# Redesigning a minibinder for a GIY-YIG nuclease family protein

The target is a GIY-YIG nuclease family protein from Alcaligenes.

Target sequence: MMVTYIYVYKLNNDCYYVGQTASPYKRYAQHEKGEGAVWTRLHGGAVLVECNRRVVKNKEEADAAENIKTLQLMQRYGWKNVRGGWFCNVDEVLTEKGLRHHKVFDLVSTPSKMQSAPPRL

Starting binder: MNITADEARMLMSAGRRAEPGGVERIADAFDRRAARLSDEELRRLLRRLRRIIERHGGQEAFEALLEELEER

Structure prediction before any mutation:
């Protein structure tokens, strides 16, 4: 059993970053000093919006929790605007490749149902 | 169980104002203590830490935070 924290930063440009840490306050201090992930530095304006404690069996479960959170935010905010877990490369082409490799691209790229309203005339 | 941005800012500010390495000392003490706590015990701990920050200033707050986080 191990304790981990899955955290989410909201950034400028409606972008998000998901990470995990065993040391949430130390990680927070790193982000305050601009020593966080490349994605957070690229967009700036980082504000911590979630930091959830999890008790998991091992690192694989911790990584799975981080990935699940990343995919959830990708569905909600658009995969191009979110990075984290296995999908943390800032490069959009490489991120798409990773999403396709793990067979989750269709999951995170599903069109909004509000787009189904047909235009009149 | 959520750790909030306000709690993080307040704790890290107390460490930063007190001494070089104060941020790391508070963070490390928290990690050691929290690793063995239930969610309910952690909620109680976070409430106590907030009260310390609200009632004390500067070096006094830093010392009280460490005393609370380190087992006596």
């Amino acid at each position: 059993m191990m304790v981990t924290y899955i955290y989410v930063y909201k950034l400028n440009n409606d972008c998000y970053y998901v990470g995990q840490t065993a040391s949430p306050y130390k990680r927070y201090a790193q982000h305050e000093k601009g020593e966080g992930a490349v994605w957070t530095r690229l967009h700036g304006g980082a504000v911590l919006v979630e930091c959830n404690r999890r008790v998991v069996k091992n690192k694989e479960e911790a990584d799975a929790a981080e990935n699940i959170k990343t995919l959830q935010l990708m569905q909600r905010y658009g995969w191009k605007n979110v990075r984290g877990g296995w999908f943390c490369n800032v490069d959009e082409v490489l991120t798409e490749k990773g999403l396709r490799h793990h067979k989750v691209f269709d999951l995170v790229s599903t069109p909004s149902k509000m787009q189904s309203a047909p235009p009149r005339l | 169980m959520n750790i909030t941005a306000d709690e993080a800012r307040m704790l890290m500010s107390a460490g930063r104002r007190a001494e070089p390495g104060g941020v790391e000392r508070i963070a490390d003490a928290f990690d050691r203590r929290a690793a063995r706590l239930s969610d309910e015990e952690l909620r109680r701990l976070l409430r106590r830490l907030r009260r310390i920050i609200e009632r004390h200033g500067g070096q006094e707050a830093f010392e009280a935070l460490l005393e609370e986080l380190e087992e006596r």

Every structure here, and every gain, loss or tie in binding, is a computational estimate rather than a measurement.

Round 1. Here's what L11D does to this binder: it sharply lowers predicted affinity. In helix 1, L11 rests against the target's Y25, whereas the aspartate variant finds no dependable docking arrangement. A short, charged side chain probably makes a poor cover for an aromatic ring. The starting design remains the current lead.

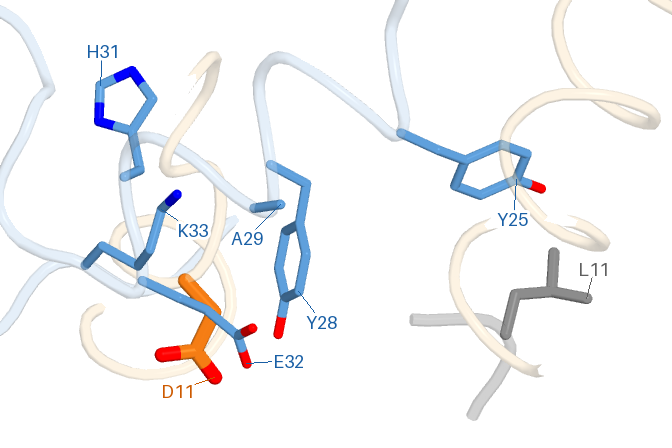
L11D, overlaid on the starting pose, near target Y25, Y28 and A29, with the old side chain gray, the new one orange and target residues blue. These views use one predicted model apiece and draw its polar contacts as dashes; the text counts only contacts that most of the models share.

Round 2. With A34V, the binder's modelled hold on the target loosens greatly. A34, in helix 2, hydrogen-bonds through its backbone to target R53. Valine has the same backbone atoms, yet the complex becomes uncertain, so its branched side chain may crowd the site or strain the helix. Alanine stays.

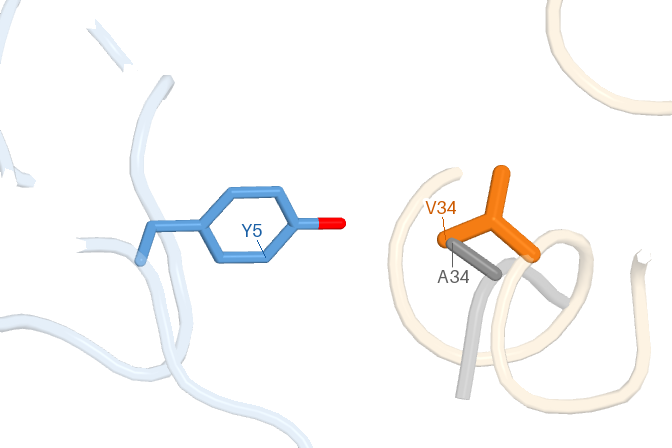
A34V beside target Y5.

Round 3. After A27I and D39A together, the binder is predicted to bind far more loosely. A27 in helix 2 lies against target Y25 and K26, while D39 in helix 3 forms a salt bridge with target R53. No reliable pose emerges. Either the added bulk or the missing charge could be responsible, and neither swap is kept.

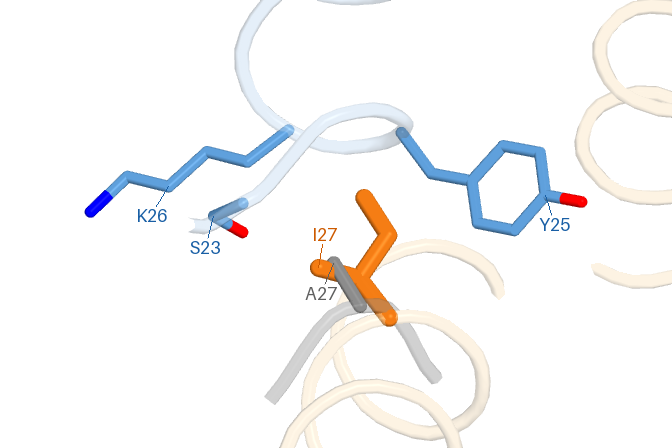
A27I with target S23, Y25 and K26.

Round 4. Looking at D31R, the computed verdict is strongly unfavorable. D31, in helix 2, touches and hydrogen-bonds to target S23, near the start of a target helix, where a small acidic group is often welcome. Arginine is long and oppositely charged, which may be why the variant cannot be placed with confidence. D31 is retained.

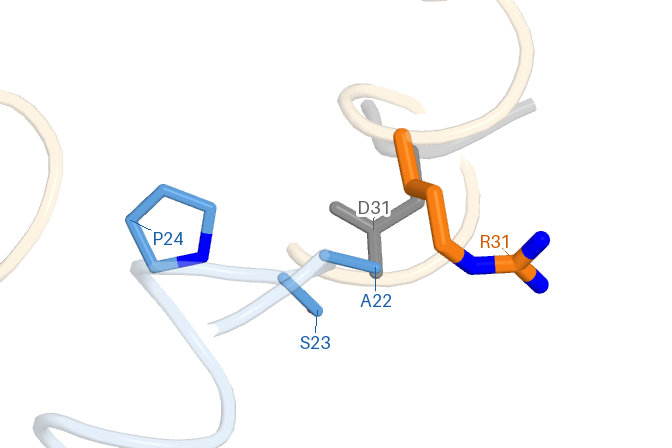
D31R near target A22, S23 and P24.

Round 5. The variant with M12L and L37S is predicted to bind much less tightly than the current lead. In helix 1, M12 touches target Y25 and A29, whereas leucine meets Y25 and Y28. Loop position 37 keeps its backbone hydrogen bond to target R53, but the binder's I3 loses touch with Y25. These modest shifts don't explain so large a drop or say which swap causes it, and both are discarded.

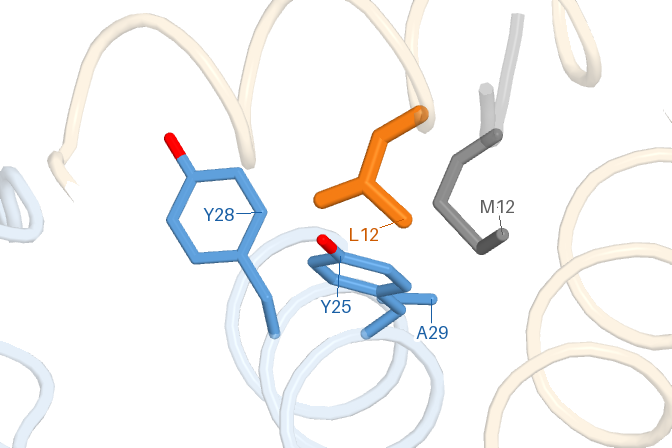
M12L with target Y25, Y28 and A29.

Round 6. I3T lowers predicted affinity steeply. I3, in the binder's N-terminal loop, nestles among target Y5, P24, Y25 and C51, and pairs backbone to backbone with C51. Threonine keeps the branching but is smaller and more polar, and it yields no trustworthy pose. The site seems to need isoleucine's nonpolar surface, so I3 stays.

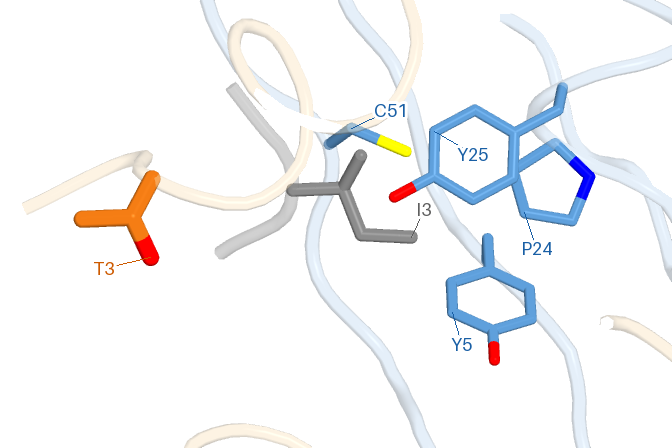
I3T, overlaid on the starting pose, among target Y5, P24, Y25 and C51.

Round 7. With A8F and A18S, the modelled hold tightens greatly. In helix 1, A8 reaches only target Y25 and Y28, while phenylalanine also reaches P24, L48 and C51, spanning a hydrophobic patch between a target helix and strand. Loop position 18 makes no lasting target contact before or after.

Around the ring, the binder's E7 gains a backbone hydrogen bond to Y25, its E24 a salt bridge with target K33, and its D31 a contact with P24. Its I3 gives up packing against Y25 and C51, and its A27 leaves K26. F8 is the likelier source of the gain, though the swaps arrive together. Both enter the current lead.

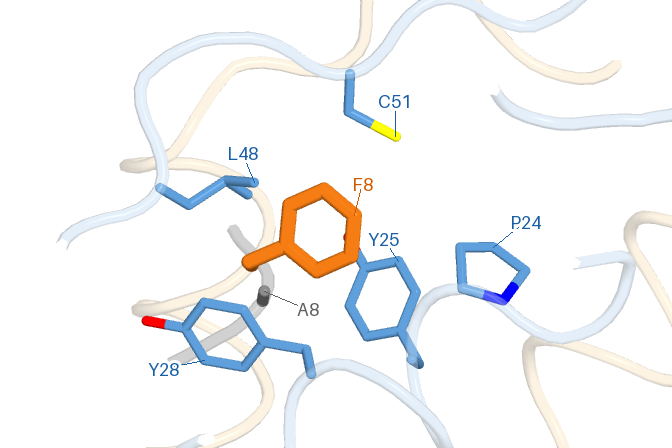
A8F among target P24, Y25, Y28, L48 and C51.

Round 8. After I3Y, the binder is expected to bind far more loosely. I3 now leans on target Y5 and still pairs with the backbone of C51, but with tyrosine the docking is unresolved. Since smaller threonine also fares badly, this position appears to need a hydrophobic side chain of about isoleucine's size. The current lead stands.

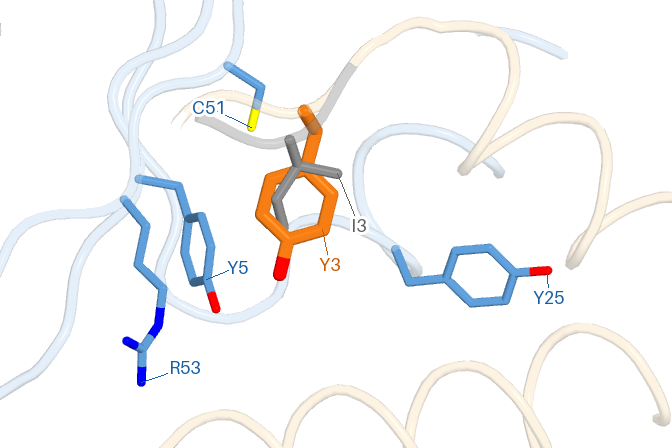
I3Y near target Y5, Y25, C51 and R53.

Round 9. For F8L, the computed verdict is unfavorable. Leucine keeps target P24 and Y28 but loses Y25, L48 and C51. The contacts gained in round 7 by the binder's E7, E24 and D31 also go, and others, including M12 against target E32 and D31's hydrogen bond to S23, apparently don't compensate. With S18 unchanged, this shows that phenylalanine itself matters, probably because it fills the patch. F8 stays.

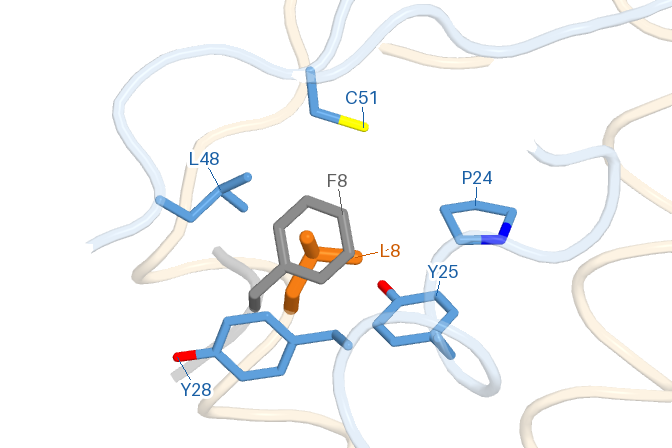
F8L among target P24, Y25, Y28, L48 and C51.

Round 10. The F30S variant is predicted to bind much less tightly than the current lead. F30, in helix 2, lays its ring against target Y25, and with serine no convincing complex forms. Losing the ring plausibly uncovers Y25 and may also weaken the binder's own core. The swap is dropped.

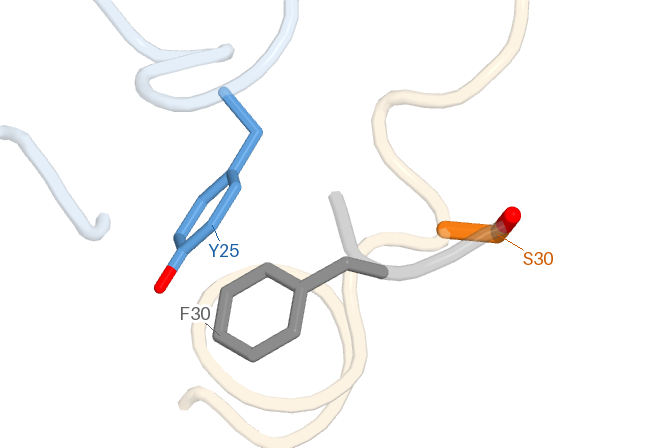
F30S, overlaid on the earlier design's pose, beside target Y25.

Round 11. Together, F8Y and R16L cut predicted affinity sharply. Tyrosine brings a hydroxyl to the hydrophobic patch that F8 occupies, and leucine cannot make the salt bridge from R16, in helix 1, to target E32. The variant has no reliable pose, and either change could account for that. Neither is carried forward.

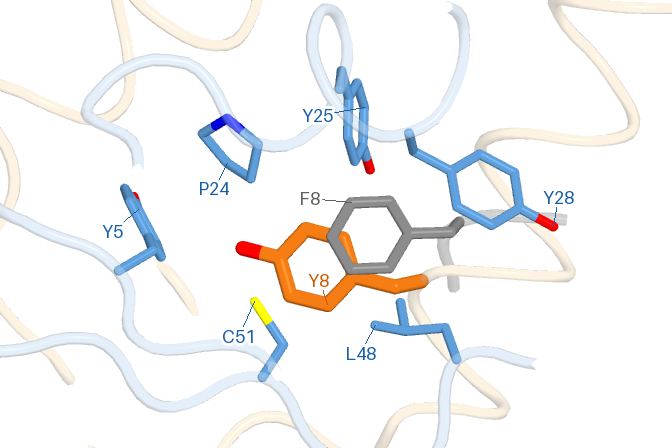
F8Y with target Y5, P24, Y25, Y28, L48 and C51.

Round 12. With A27R, the modelled hold loosens greatly. Alanine here touches only target Y25, while arginine also reaches K26, and the binder's I26 joins in against Y25. However, the E7 hydrogen bond to Y25 and the E24 salt bridge to target K33 disappear. The long side chain may nudge the helices out of position, and it puts a positive charge beside a lysine. A27 remains.

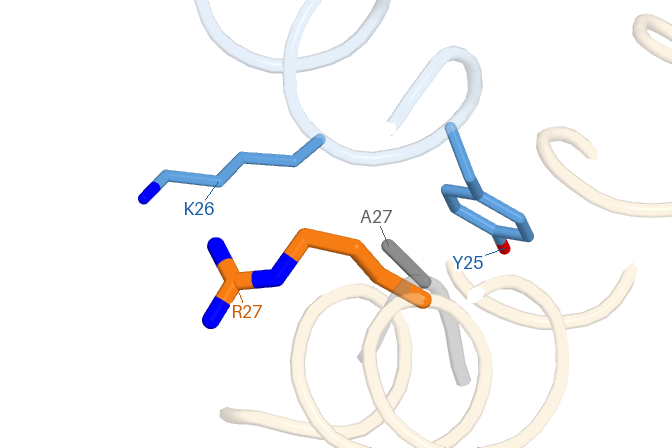
A27R beside target Y25 and K26.

Round 13. After E7L, predicted binding is far looser. E7, in helix 1, hydrogen-bonds through its backbone to target Y25, whereas leucine makes no persistent contact. The backbones of the binder's L11 and M12 bond to Y25 instead, and its I3 regains packing with target C51. This suggests a shifted fit around Y25, though it doesn't explain the size of the loss. Glutamate is kept.

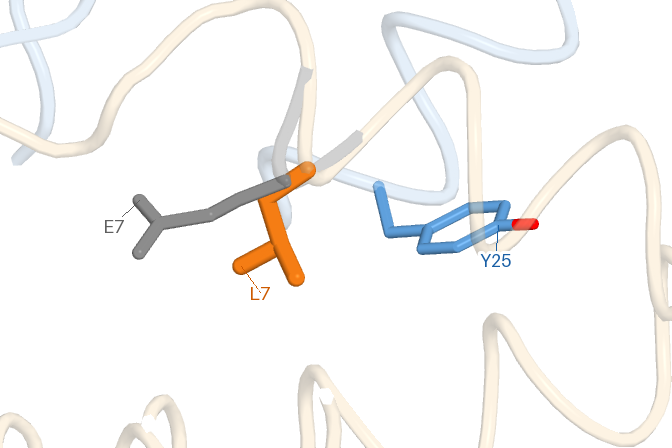
E7L near target Y25.

Round 14. Looking at A27L, the computed verdict is strongly unfavorable. Alanine's methyl group sits against target Y25, and leucine leaves the binder without a well-defined pose. Leucine is uncharged and suits helices, so size is the simplest explanation, one that also fits arginine and the isoleucine in round 3. The current lead is unchanged.

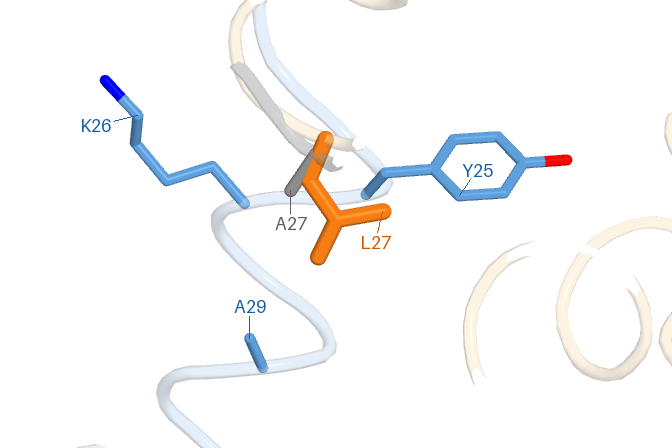
A27L with target Y25, K26 and A29.

Round 15. The F8W variant is expected to bind much less tightly than the current lead. Tryptophan touches the same target residues as phenylalanine: P24, Y25, Y28, L48 and C51. Yet Y25 loses its hydrogen bond with the binder's E7 backbone, bonding to that of L11 and meeting the binder's I26. The larger ring probably overfills a site that leucine underfills. F8 stays.

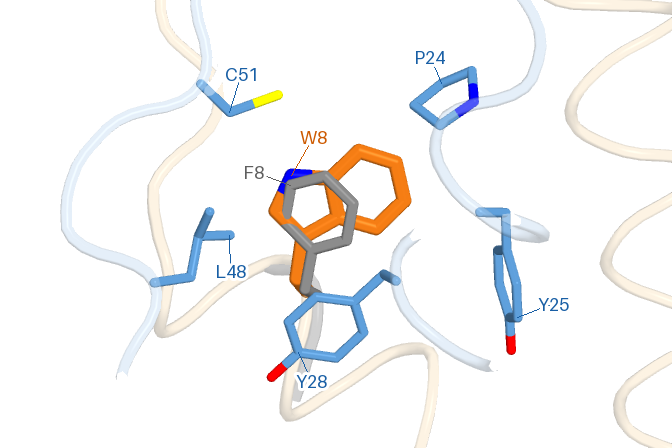
F8W among target P24, Y25, Y28, L48 and C51.

Round 16. Here's what E68V does to this binder: it raises predicted affinity. Position 68 lies in helix 4, and neither glutamate nor valine makes a sustained contact with the target, so the contacts don't explain the gain. The swap joins the current lead.

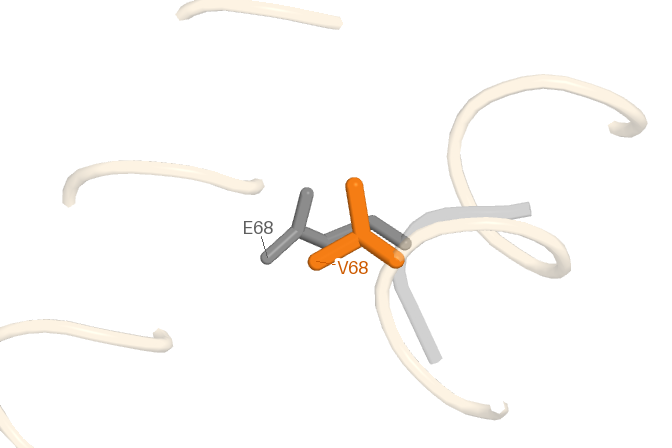
E68V, with no target residue close enough to be drawn.

The best design overall carries A8F, A18S and E68V, and is predicted to bind far better than the start, with a confidently modelled interface.

Final binder: MNITADEFRMLMSAGRRSEPGGVERIADAFDRRAARLSDEELRRLLRRLRRIIERHGGQEAFEALLEVLEER

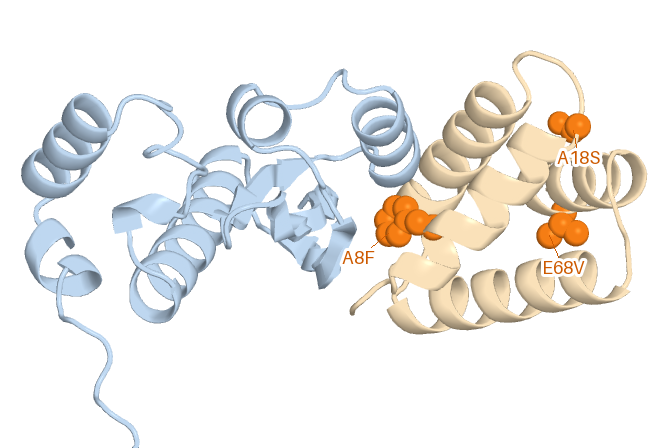
The whole final complex, with the target pale blue, the binder pale orange and the side chains that differ from the start as orange spheres.

The predictions favor a binder that surrounds target Y25 with well-fitted nonpolar side chains. Phenylalanine at binder position 8 covers target P24, Y25, Y28, L48 and C51 and outperforms both leucine and tryptophan. L11, M12, F30 and a small A27 line Y25, while I3 rests on target Y5 and pairs with the C51 backbone.

Polar contacts frame this core. The binder's D31 sits by target S23 and, in the final model, hydrogen-bonds to the backbone of Y25 and K26, while its E7 backbone bonds to Y25. Binder R16, E24 and D39 form salt bridges with target E32, K33 and R53, respectively, though none is tested alone. Target R53 also engages the backbones of the binder's M1, A34 and L37.

The predictions disfavor small polar residues at binder positions 3, 11 and 30, extra bulk at 3, 27 and 34, arginine at 31 and leucine at 7. A close fit around Y25 appears to matter more than simply adding contacts.